Seminar notes: designing a minibinder against a phenylacetic acid degradation protein

The target is the phenylacetic acid degradation protein from Candidatus Rokubacteria bacterium, possibly a single domain of it, and the binder is an 83-residue minibinder. Nothing here was measured in an experiment: the structures and the effects on binding are all computational predictions.

Target sequence: MKDDSAAIRRAAIERWLATAAFNAYFRFRVGALGEGTCTLEVPFHEEFLRPGDVVSGPVFMAAADAATWLAIASLRGTEEAWVTVDLKTAFLRPALREPFTCTGRLLKVGRQLIYAVAECVREDGTLLSHHTVTYARAAPGQ
Starting binder, our first working design: SEDDENIPVFLKELELYRLPENYRKVDLSFVFVLEDGSEITIDKTAEAKSDSEEEATPEAYEKAVDLADEAEDEVKEIVRKAQ

In silico complex, binder last:
Amino acid sequence: MKDDSAAIRRAAIERWLATAAFNAYFRFRVGALGEGTCTLEVPFHEEFLRPGDVVSGPVFMAAADAATWLAIASLRGTEEAWVTVDLKTAFLRPALREPFTCTGRLLKVGRQLIYAVAECVREDGTLLSHHTVTYARAAPGQ
Amino acid sequence: SEDDENIPVFLKELELYRLPENYRKVDLSFVFVLEDGSEITIDKTAEAKSDSEEEATPEAYEKAVDLADEAEDEVKEIVRKAQ
């Protein structure tokens, strides 16, 4: 019998993202989903622009944080409490009025910490930003 | 068994130090809270040095992930011996 866990996990992840209040603004969609990887589709919206007519940095950071958190969910489900404790971003190239994707990938998974990377990429394959994200397991009551 | 219980834990500190010559340190401090309300603090330092900055930072964090698991294991052993 085929393992239905991947399909159940994907459905839970899509539902989590569809109902997450923060995503009303960003409108991220789940693209590819693997074991410890998640690609988000980042649409373009005019609200993303900052002065100078480029997509603002926080959009990239939000995509990276969401993609890596959902990469965790691809392995652990959505009920474990993992909290972002460090997010570092290198902005390499601007995004103009264009969509892009953000792929989060877990590099090291422990019981207490998870270290991940994310990359935002334009449709033509150009790397726009690179991120490292560290998660800690949340203490009770967090 | 040994892995059946989660000991409540807080990450008190996580600091990355970017030092010359692609030297990286990640300092961790964890506070584990025991059933009697007492606390155990475990400090760990992960270090890496590489020919490139792009390699040293991930290496230090990956070591830090392993050291965080070791900290939990140390506390579990302390609790086991006290029983």
């Amino acid at each position: 019998m085929k393992d239905d866990s991947a399909a159940i996990r994907r459905a839970a992840i899509e539902r989590w993202l569809a109902t997450a209040a923060f995503n009303a603004y960003f409108r991220f969609r789940v693209g590819a989903l693997g074991e410890g990887t998640c690609t988000l589709e980042v649409p373009f919206h005019e609200e993303f622009l900052r002065p100078g007519d480029v997509v603002s940095g926080p959009v990239f950071m939000a995509a990276a944080d969401a993609a890596t958190w959902l990469a965790i969910a691809s392995l652990r489900g959505t009920e474990e409490a993992w909290v972002t404790v460090d997010l570092k971003t290198a902005f390499l190239r601007p995004a103009l009025r264009e969509p892009f994707t953000c792929t989060g990938r877990l590099l090291k998974v422990g019981r207490q910490l998870i270290y991940a990377v994310a990359e935002c990429v334009r449709e033509d394959g150009t790397l726009l930003s690179h991120h490292t994200v560290t998660y800690a397991r949340a203490a009770p009551g967090q | 068994s040994e892995d059946d219980e989660n000991i409540p834990v807080f990450l008190k500190e996580l600091e990355l130090y970017r030092l010359p010559e692609n030297y990286r340190k990640v300092d961790l401090s964890f506070v584990f809270v025991l059933e009697d309300g007492s606390e155990i603090t475990i400090d760990k330092t992960a270090e890496a040095k590489s020919d490139s900055e792009e390699e040293a930072t991930p290496e230090a964090y990956e070591k830090a992930v392993d050291l965080a698991d070791e900290a939990e294991d140390e506390v579990k052993e302390i609790v086991r011996k006290a029983q």

1. The first design combined two changes on the binder's first strand, L11P and L14Q. Next to the working design, the double variant was predicted to bind the target far worse, so the starting binder stayed in place. Before the changes, the binder's L11 packed against the target's V85 and A136, while L14 sat at the edge of contact with V85, D86 and T134. Afterwards neither position held a steady contact, the whole pose had shifted, and the binder's F10 had lost its packing on the target's Q142. A likely reason is that both changes removed greasy side chains from a largely nonpolar spot, and proline also fits poorly into a strand. The two were tested together, so the blame can't be divided.

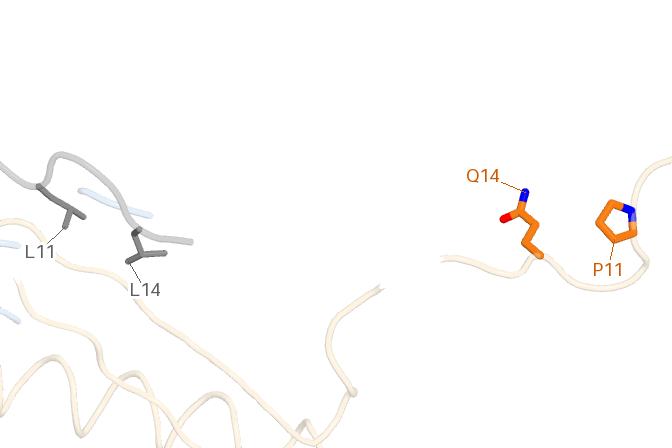
Close-up of L11P and L14Q, with the old side chains in gray and the new ones in orange; target residues would be blue, but none is close enough to be drawn. Only one of the repeated predictions is pictured each time, with dashes for its possible hydrogen bonds; the text goes by what most predictions agree on, which may be fewer bonds.

2. Next came A64N with D73P, both on the binder's first helix. In this model, the pair appeared to leave the binder much worse at binding the target, and the working design was kept. Originally A64 only grazed the target's L113, while D73 formed a salt bridge with the target's R111. The variant's predicted placement was too uncertain to read new contacts from. Proline can't carry the negative charge that paired with R111, and it tends to disrupt a helix, so D73P may well have hurt. A64N was never tried alone, though, and its share is unknown.

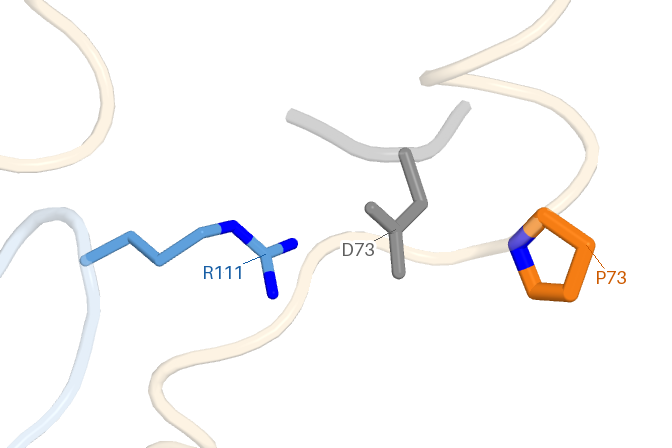
Close-up of D73P, laid onto the earlier design's pose, with the target's R111.

3. The third design carried P58R and E62I, also on the first helix. The predicted outcome for engagement of the target was an improvement, and both changes were carried forward. P58 had made only marginal contact with the target's Y115; R58 packed against both L107 and Y115. At position 62, glutamate had lain against the target's K108, and isoleucine still did. The longer side chain at 58 probably helped by covering more of the target's surface, but the model doesn't tell us how much each change contributed. One contact was lost along the way, between the binder's F10 and the target's Q142.

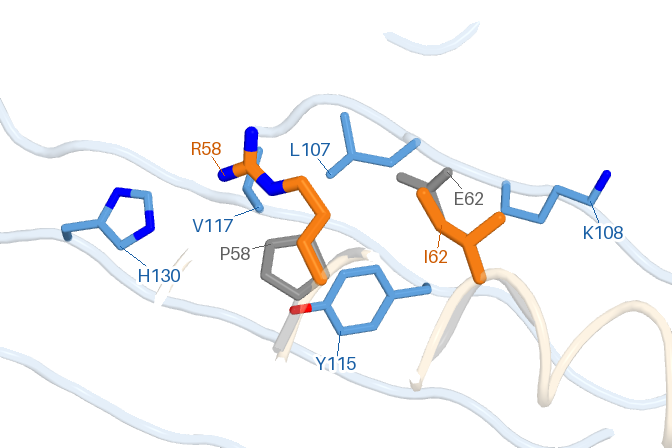
Close-up of P58R and E62I, with the target's L107, K108, Y115, V117 and H130.

4. On that new background we looked at N6L, in the loop at the start of the binder, together with D69E on the helix. Next to the working design, this variant was predicted to bind the target worse, and it was dropped. L6 gained packing on the target's R111 and R137, where N6 had only brushed R137. E69 kept the salt bridge with R111 that D69 had made, but lost a side-chain hydrogen bond to the backbone of the target's Q112. Elsewhere, the binder's L28 came off L113, and F30 and A68 came off Q112. Glutamate has the same charge as aspartate but is longer, so it may have fitted this tight spot less well. With N6L alongside, that remains a suspicion.

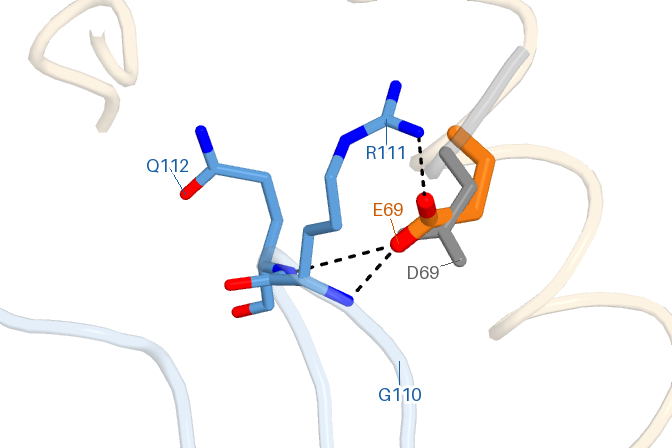
Close-up of D69E, with the target's G110, R111 and Q112.

5. I7E and Y61H came next, the first in the opening loop and the second on the helix. In this model, the pair appeared to leave the binder worse at binding the target, so neither was kept. Position 7 had no steady contact before or after. Y61 had packed on the target's Y115 and hydrogen-bonded to D86; H61 kept the packing and lost the hydrogen bond. The binder's L28 and F30 also lost contacts, with L113 and Q112 respectively. The lost packing may explain the result, but the contacts don't show which change caused it.

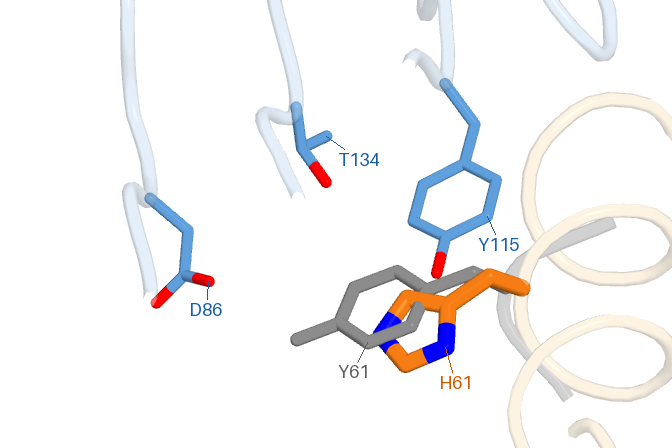
Close-up of Y61H, with the target's D86, Y115 and T134.

6. Then a single change, D66Y, in the middle of the helix's contact face. Its predicted outcome for engagement of the target was a large loss, and aspartate was restored. D66 had formed a salt bridge with the target's K108. Y66 still reached that lysine, packing on it and hydrogen-bonding to it, but it had no negative charge to offer. The likeliest reading is that K108 needs an opposite charge here, and that a bulky, neutral side chain doesn't make up for it.

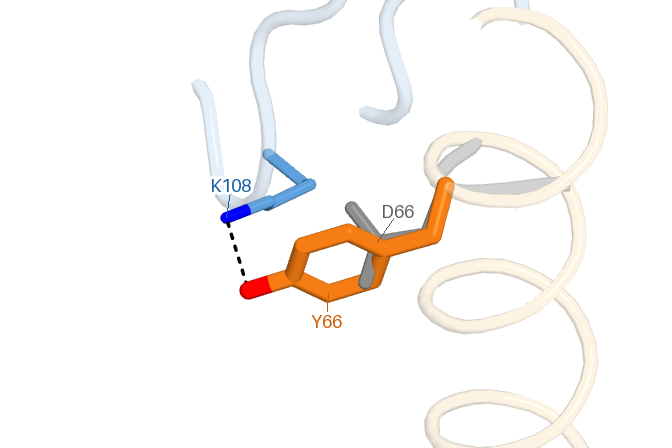
Close-up of D66Y, with the target's K108.

7. F30S, on the binder's second strand, was paired with D66E on the helix. Next to the working design, the variant was predicted to bind the target far worse, and we set it aside. F30 had packed on the target's Q112 and L113, and D66 had again held K108. The model could not place this variant reliably, so its new contacts can't be read. Swapping a large aromatic for a small polar serine would be expected to cost packing, whereas D66E at least keeps the charge. Still, the two changes were not separated.

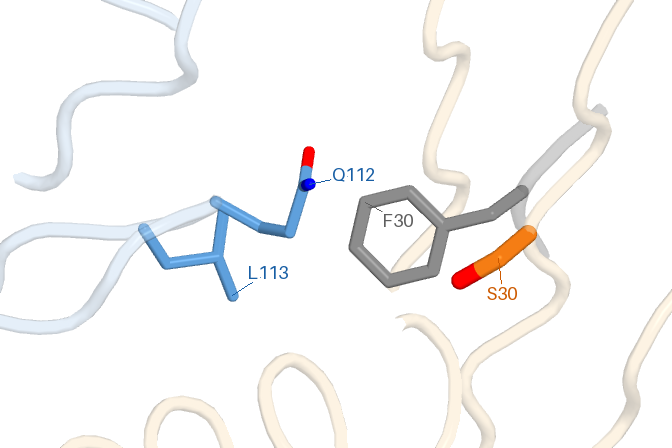
Close-up of F30S, laid onto the earlier design's pose, with the target's Q112 and L113.

8. The next change was E13K, on the first strand. In this model, it appeared to leave the binder better at binding the target, and it joined the working design. The contacts don't explain why. Neither E13 nor K13 touched the target steadily, and the only listed difference was a loss: the binder's Y61 no longer hydrogen-bonded to the target's D86.

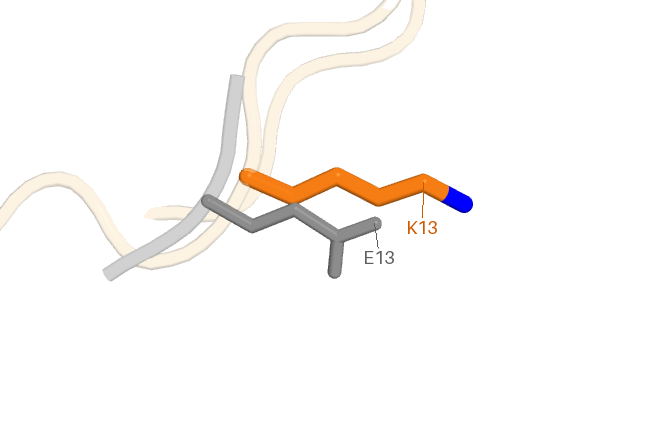
Close-up of E13K, with no target residue close enough to be drawn.

9. V65A trimmed a side chain on the helix. The predicted outcome for engagement of the target was a large loss, and valine stayed. V65 had packed on both K108 and L113 of the target; A65 reached only K108. Small gains elsewhere, L11 on A136 and R58 on Y115, did not compensate. Alanine was probably just too small to fill the space beside L113.

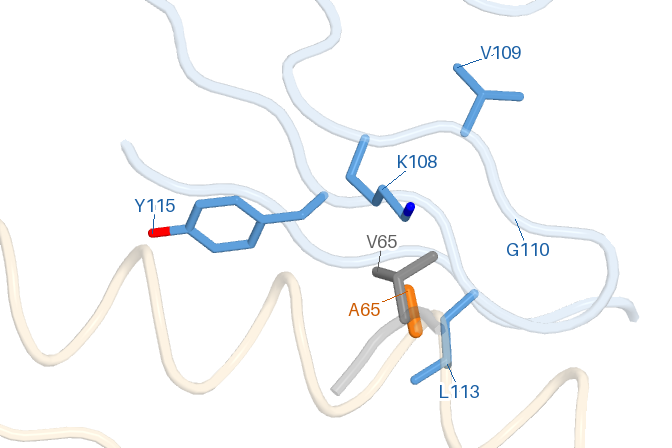
Close-up of V65A, with the target's K108, V109, G110, L113 and Y115.

10. P8E and S50E both fell in binder loops. Next to the working design, the variant was predicted to bind the target about equally well, and it was not carried forward. P8 had skimmed the target's P140, and E8 did little more, skimming A139 and P140. Position 50 touched nothing in either version. With so little contact at stake, a small effect is what one would expect.

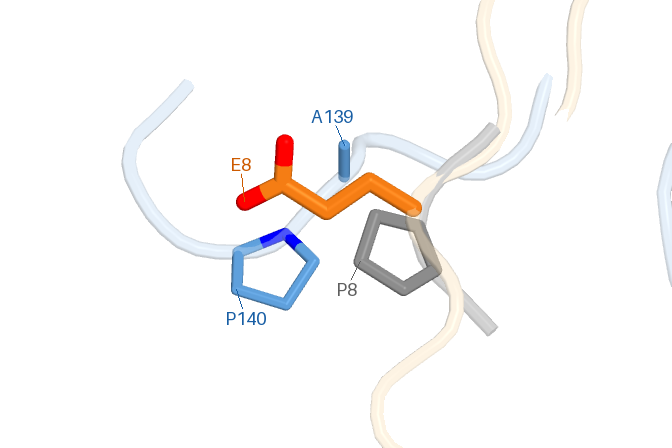
Close-up of P8E, with the target's A139 and P140.

11. D3N was tried alongside Y61M. In this model, the pair appeared to leave the binder no better or worse at binding the target, and the working design stood. Position 3 made no steady contact in either form. M61 packed on the target's Y115 just as Y61 had, which suggests that a flexible nonpolar side chain can do this job without an aromatic ring.

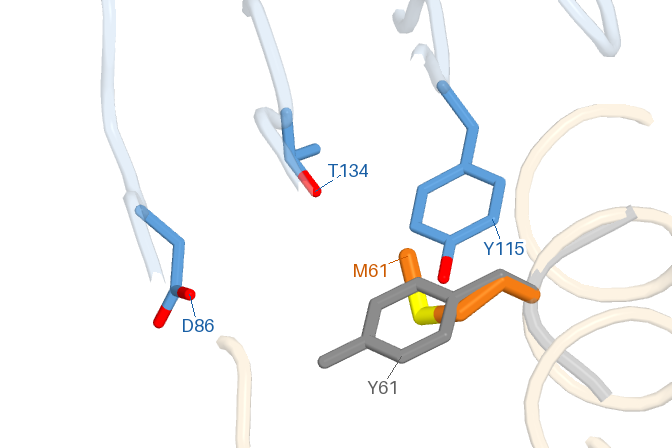
Close-up of Y61M, with the target's D86, Y115 and T134.

12. F10Y added a hydroxyl group on the first strand. The predicted outcome for engagement of the target was essentially no change, and phenylalanine was retained. Both side chains only grazed the target's A139. The binder's Y61 regained its hydrogen bond to D86, with no clear benefit. The two aromatics are close in size, and this position was already peripheral.

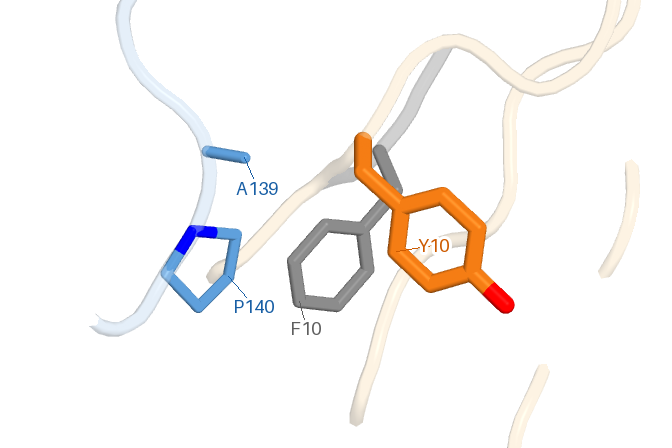
Close-up of F10Y, with the target's A139 and P140.

13. D69M returned to the helix position facing the target's R111. Next to the working design, this variant was predicted to bind the target far worse, and it was rejected. M69 still packed on G110 and R111, and its backbone still hydrogen-bonded to the target. What disappeared was the work of the aspartate side chain: the salt bridge with R111 and the hydrogen bonds to the backbone of R111 and Q112. A neutral, nonpolar side chain could not replace them, which probably accounts for the loss.

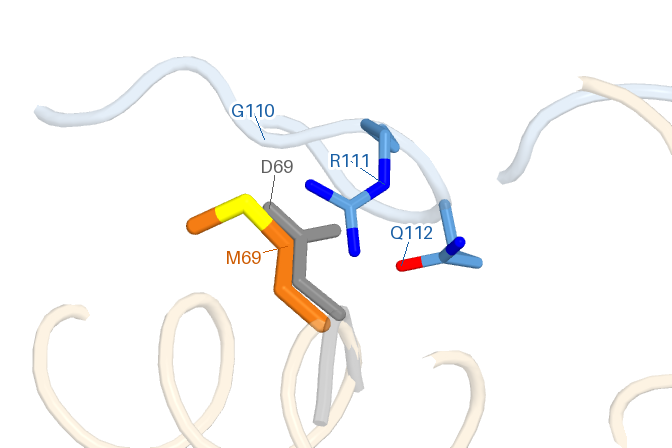
Close-up of D69M, with the target's G110, R111 and Q112.

14. E5D and P8E were both in the opening loop. In this model, the pair appeared to leave the binder no better or worse at binding the target, so nothing was carried forward. Position 5 had no steady contact in either form, and E8 lost even the faint touch that P8 had made on P140. The binder's V9 picked up packing on Q112. Taken with the earlier P8E design, this suggests that position 8 matters little.

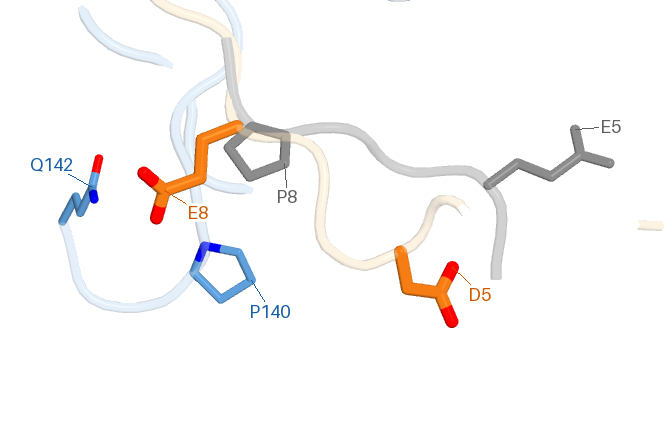
Close-up of P8E and E5D, with the target's P140 and Q142.

15. F10L was combined with E72M, near the far end of the helix's contact face. The predicted outcome for engagement of the target was no real change, and the working design was kept. L10 lost the slight touch on A139. E72 had formed a salt bridge with R111, along with a hydrogen bond and packing on Q112; M72 kept only the packing. One possible reason this was tolerated is that the binder's D69 and D73 still supplied negative charge to R111.

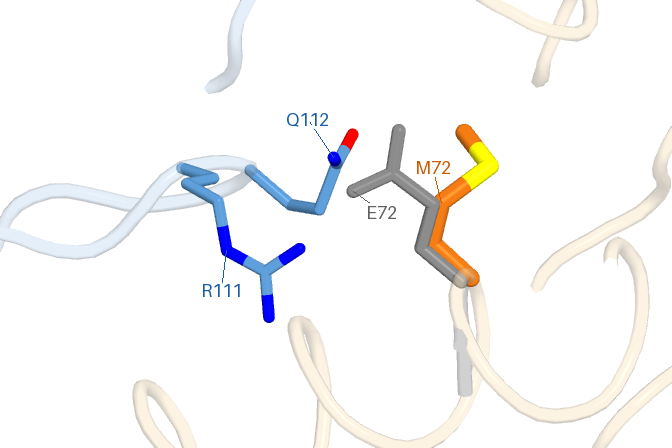
Close-up of E72M, with the target's R111 and Q112.

16. A64E and D66K both altered the helix. Next to the working design, the variant was predicted to bind the target far worse, and it was discarded. The binder settled in a different pose, where E64 packed on the target's M61 but sat near the like-charged D65, also the target's. K66 made no steady contact. Lysine at 66 would be expected to repel the target's K108, the residue D66 had paired with, though A64E may have contributed too.

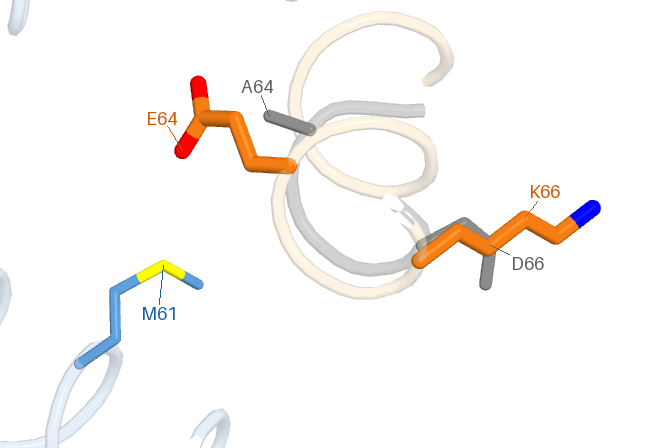
Close-up of A64E and D66K, with the old binder laid onto the new pose and the target's M61.

17. L14S, on the first strand, was joined by R58K on the helix. In this model, the pair appeared to leave the binder much worse at binding the target, and neither was adopted. L14 had packed on the target's T134, and S14 reached nothing steadily. K58 kept the contact with L107 and added Y115, so the loss of a greasy side chain at 14 looks the likelier culprit, though it wasn't isolated. The damage spread: L11 came off V85, L28 came off L113, and D69 lost its salt bridge with R111.

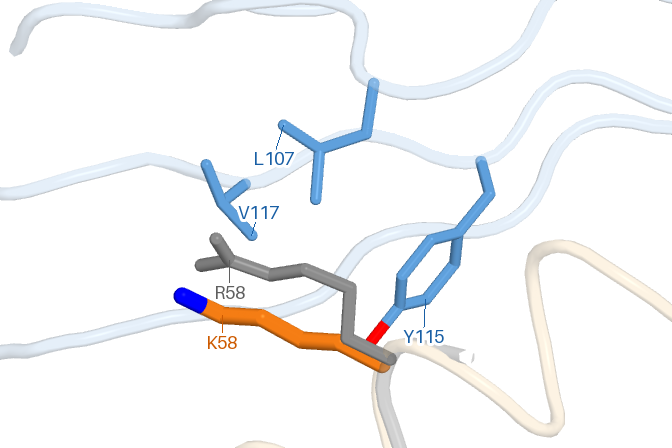
Close-up of R58K, with the target's L107, Y115 and V117.

The best design overall was therefore the starting binder with P58R, E62I and E13K, and it was predicted to bind better than the start.

Final binder: SEDDENIPVFLKKLELYRLPENYRKVDLSFVFVLEDGSEITIDKTAEAKSDSEEEATREAYIKAVDLADEAEDEVKEIVRKAQ

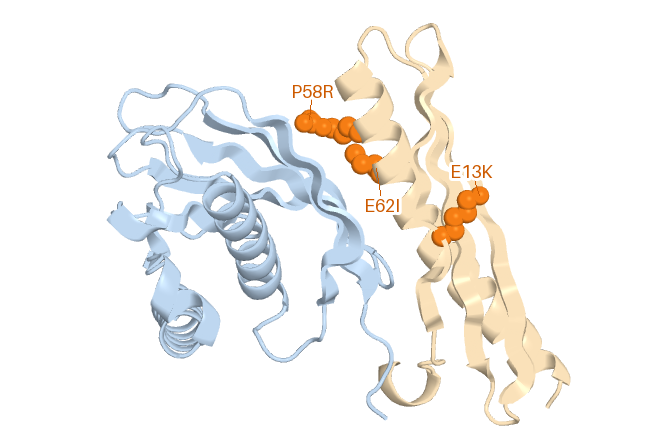
The whole final complex, with the target in pale blue, the binder in pale orange and the side chains that differ from the start as orange spheres.

So what does this target seem to want? The predictions favor a binder helix that sets negative charge against the target's K108 and R111, with nonpolar side chains filling in around L113. The firmest evidence comes from changes made alone. Position 66 favored aspartate over tyrosine, and position 69 favored aspartate over methionine. Position 65 favored valine over the smaller alanine. Glutamate at 69 did less harm than methionine, but it was tested with a second change.

Other lessons are more tentative. Leucines at 11 and 14 and phenylalanine at 30 seem worth keeping, since every design that replaced them with proline or a polar residue was predicted to do far worse, always in company. Proline at 73 and lysine at 66 carry the same caution. Arginine at 58 with isoleucine at 62 is favored as a pair, and lysine at 13 is favored for reasons the contacts don't reveal.

There is also room to vary. Position 10 accepted tyrosine, position 8 accepted glutamate, and position 61 accepted methionine, while histidine there came with a loss in a paired design. Position 72 accepted methionine, at least alongside F10L. The predictions favor spending that freedom at the edges, and leaving the charged and greasy core of the helix alone.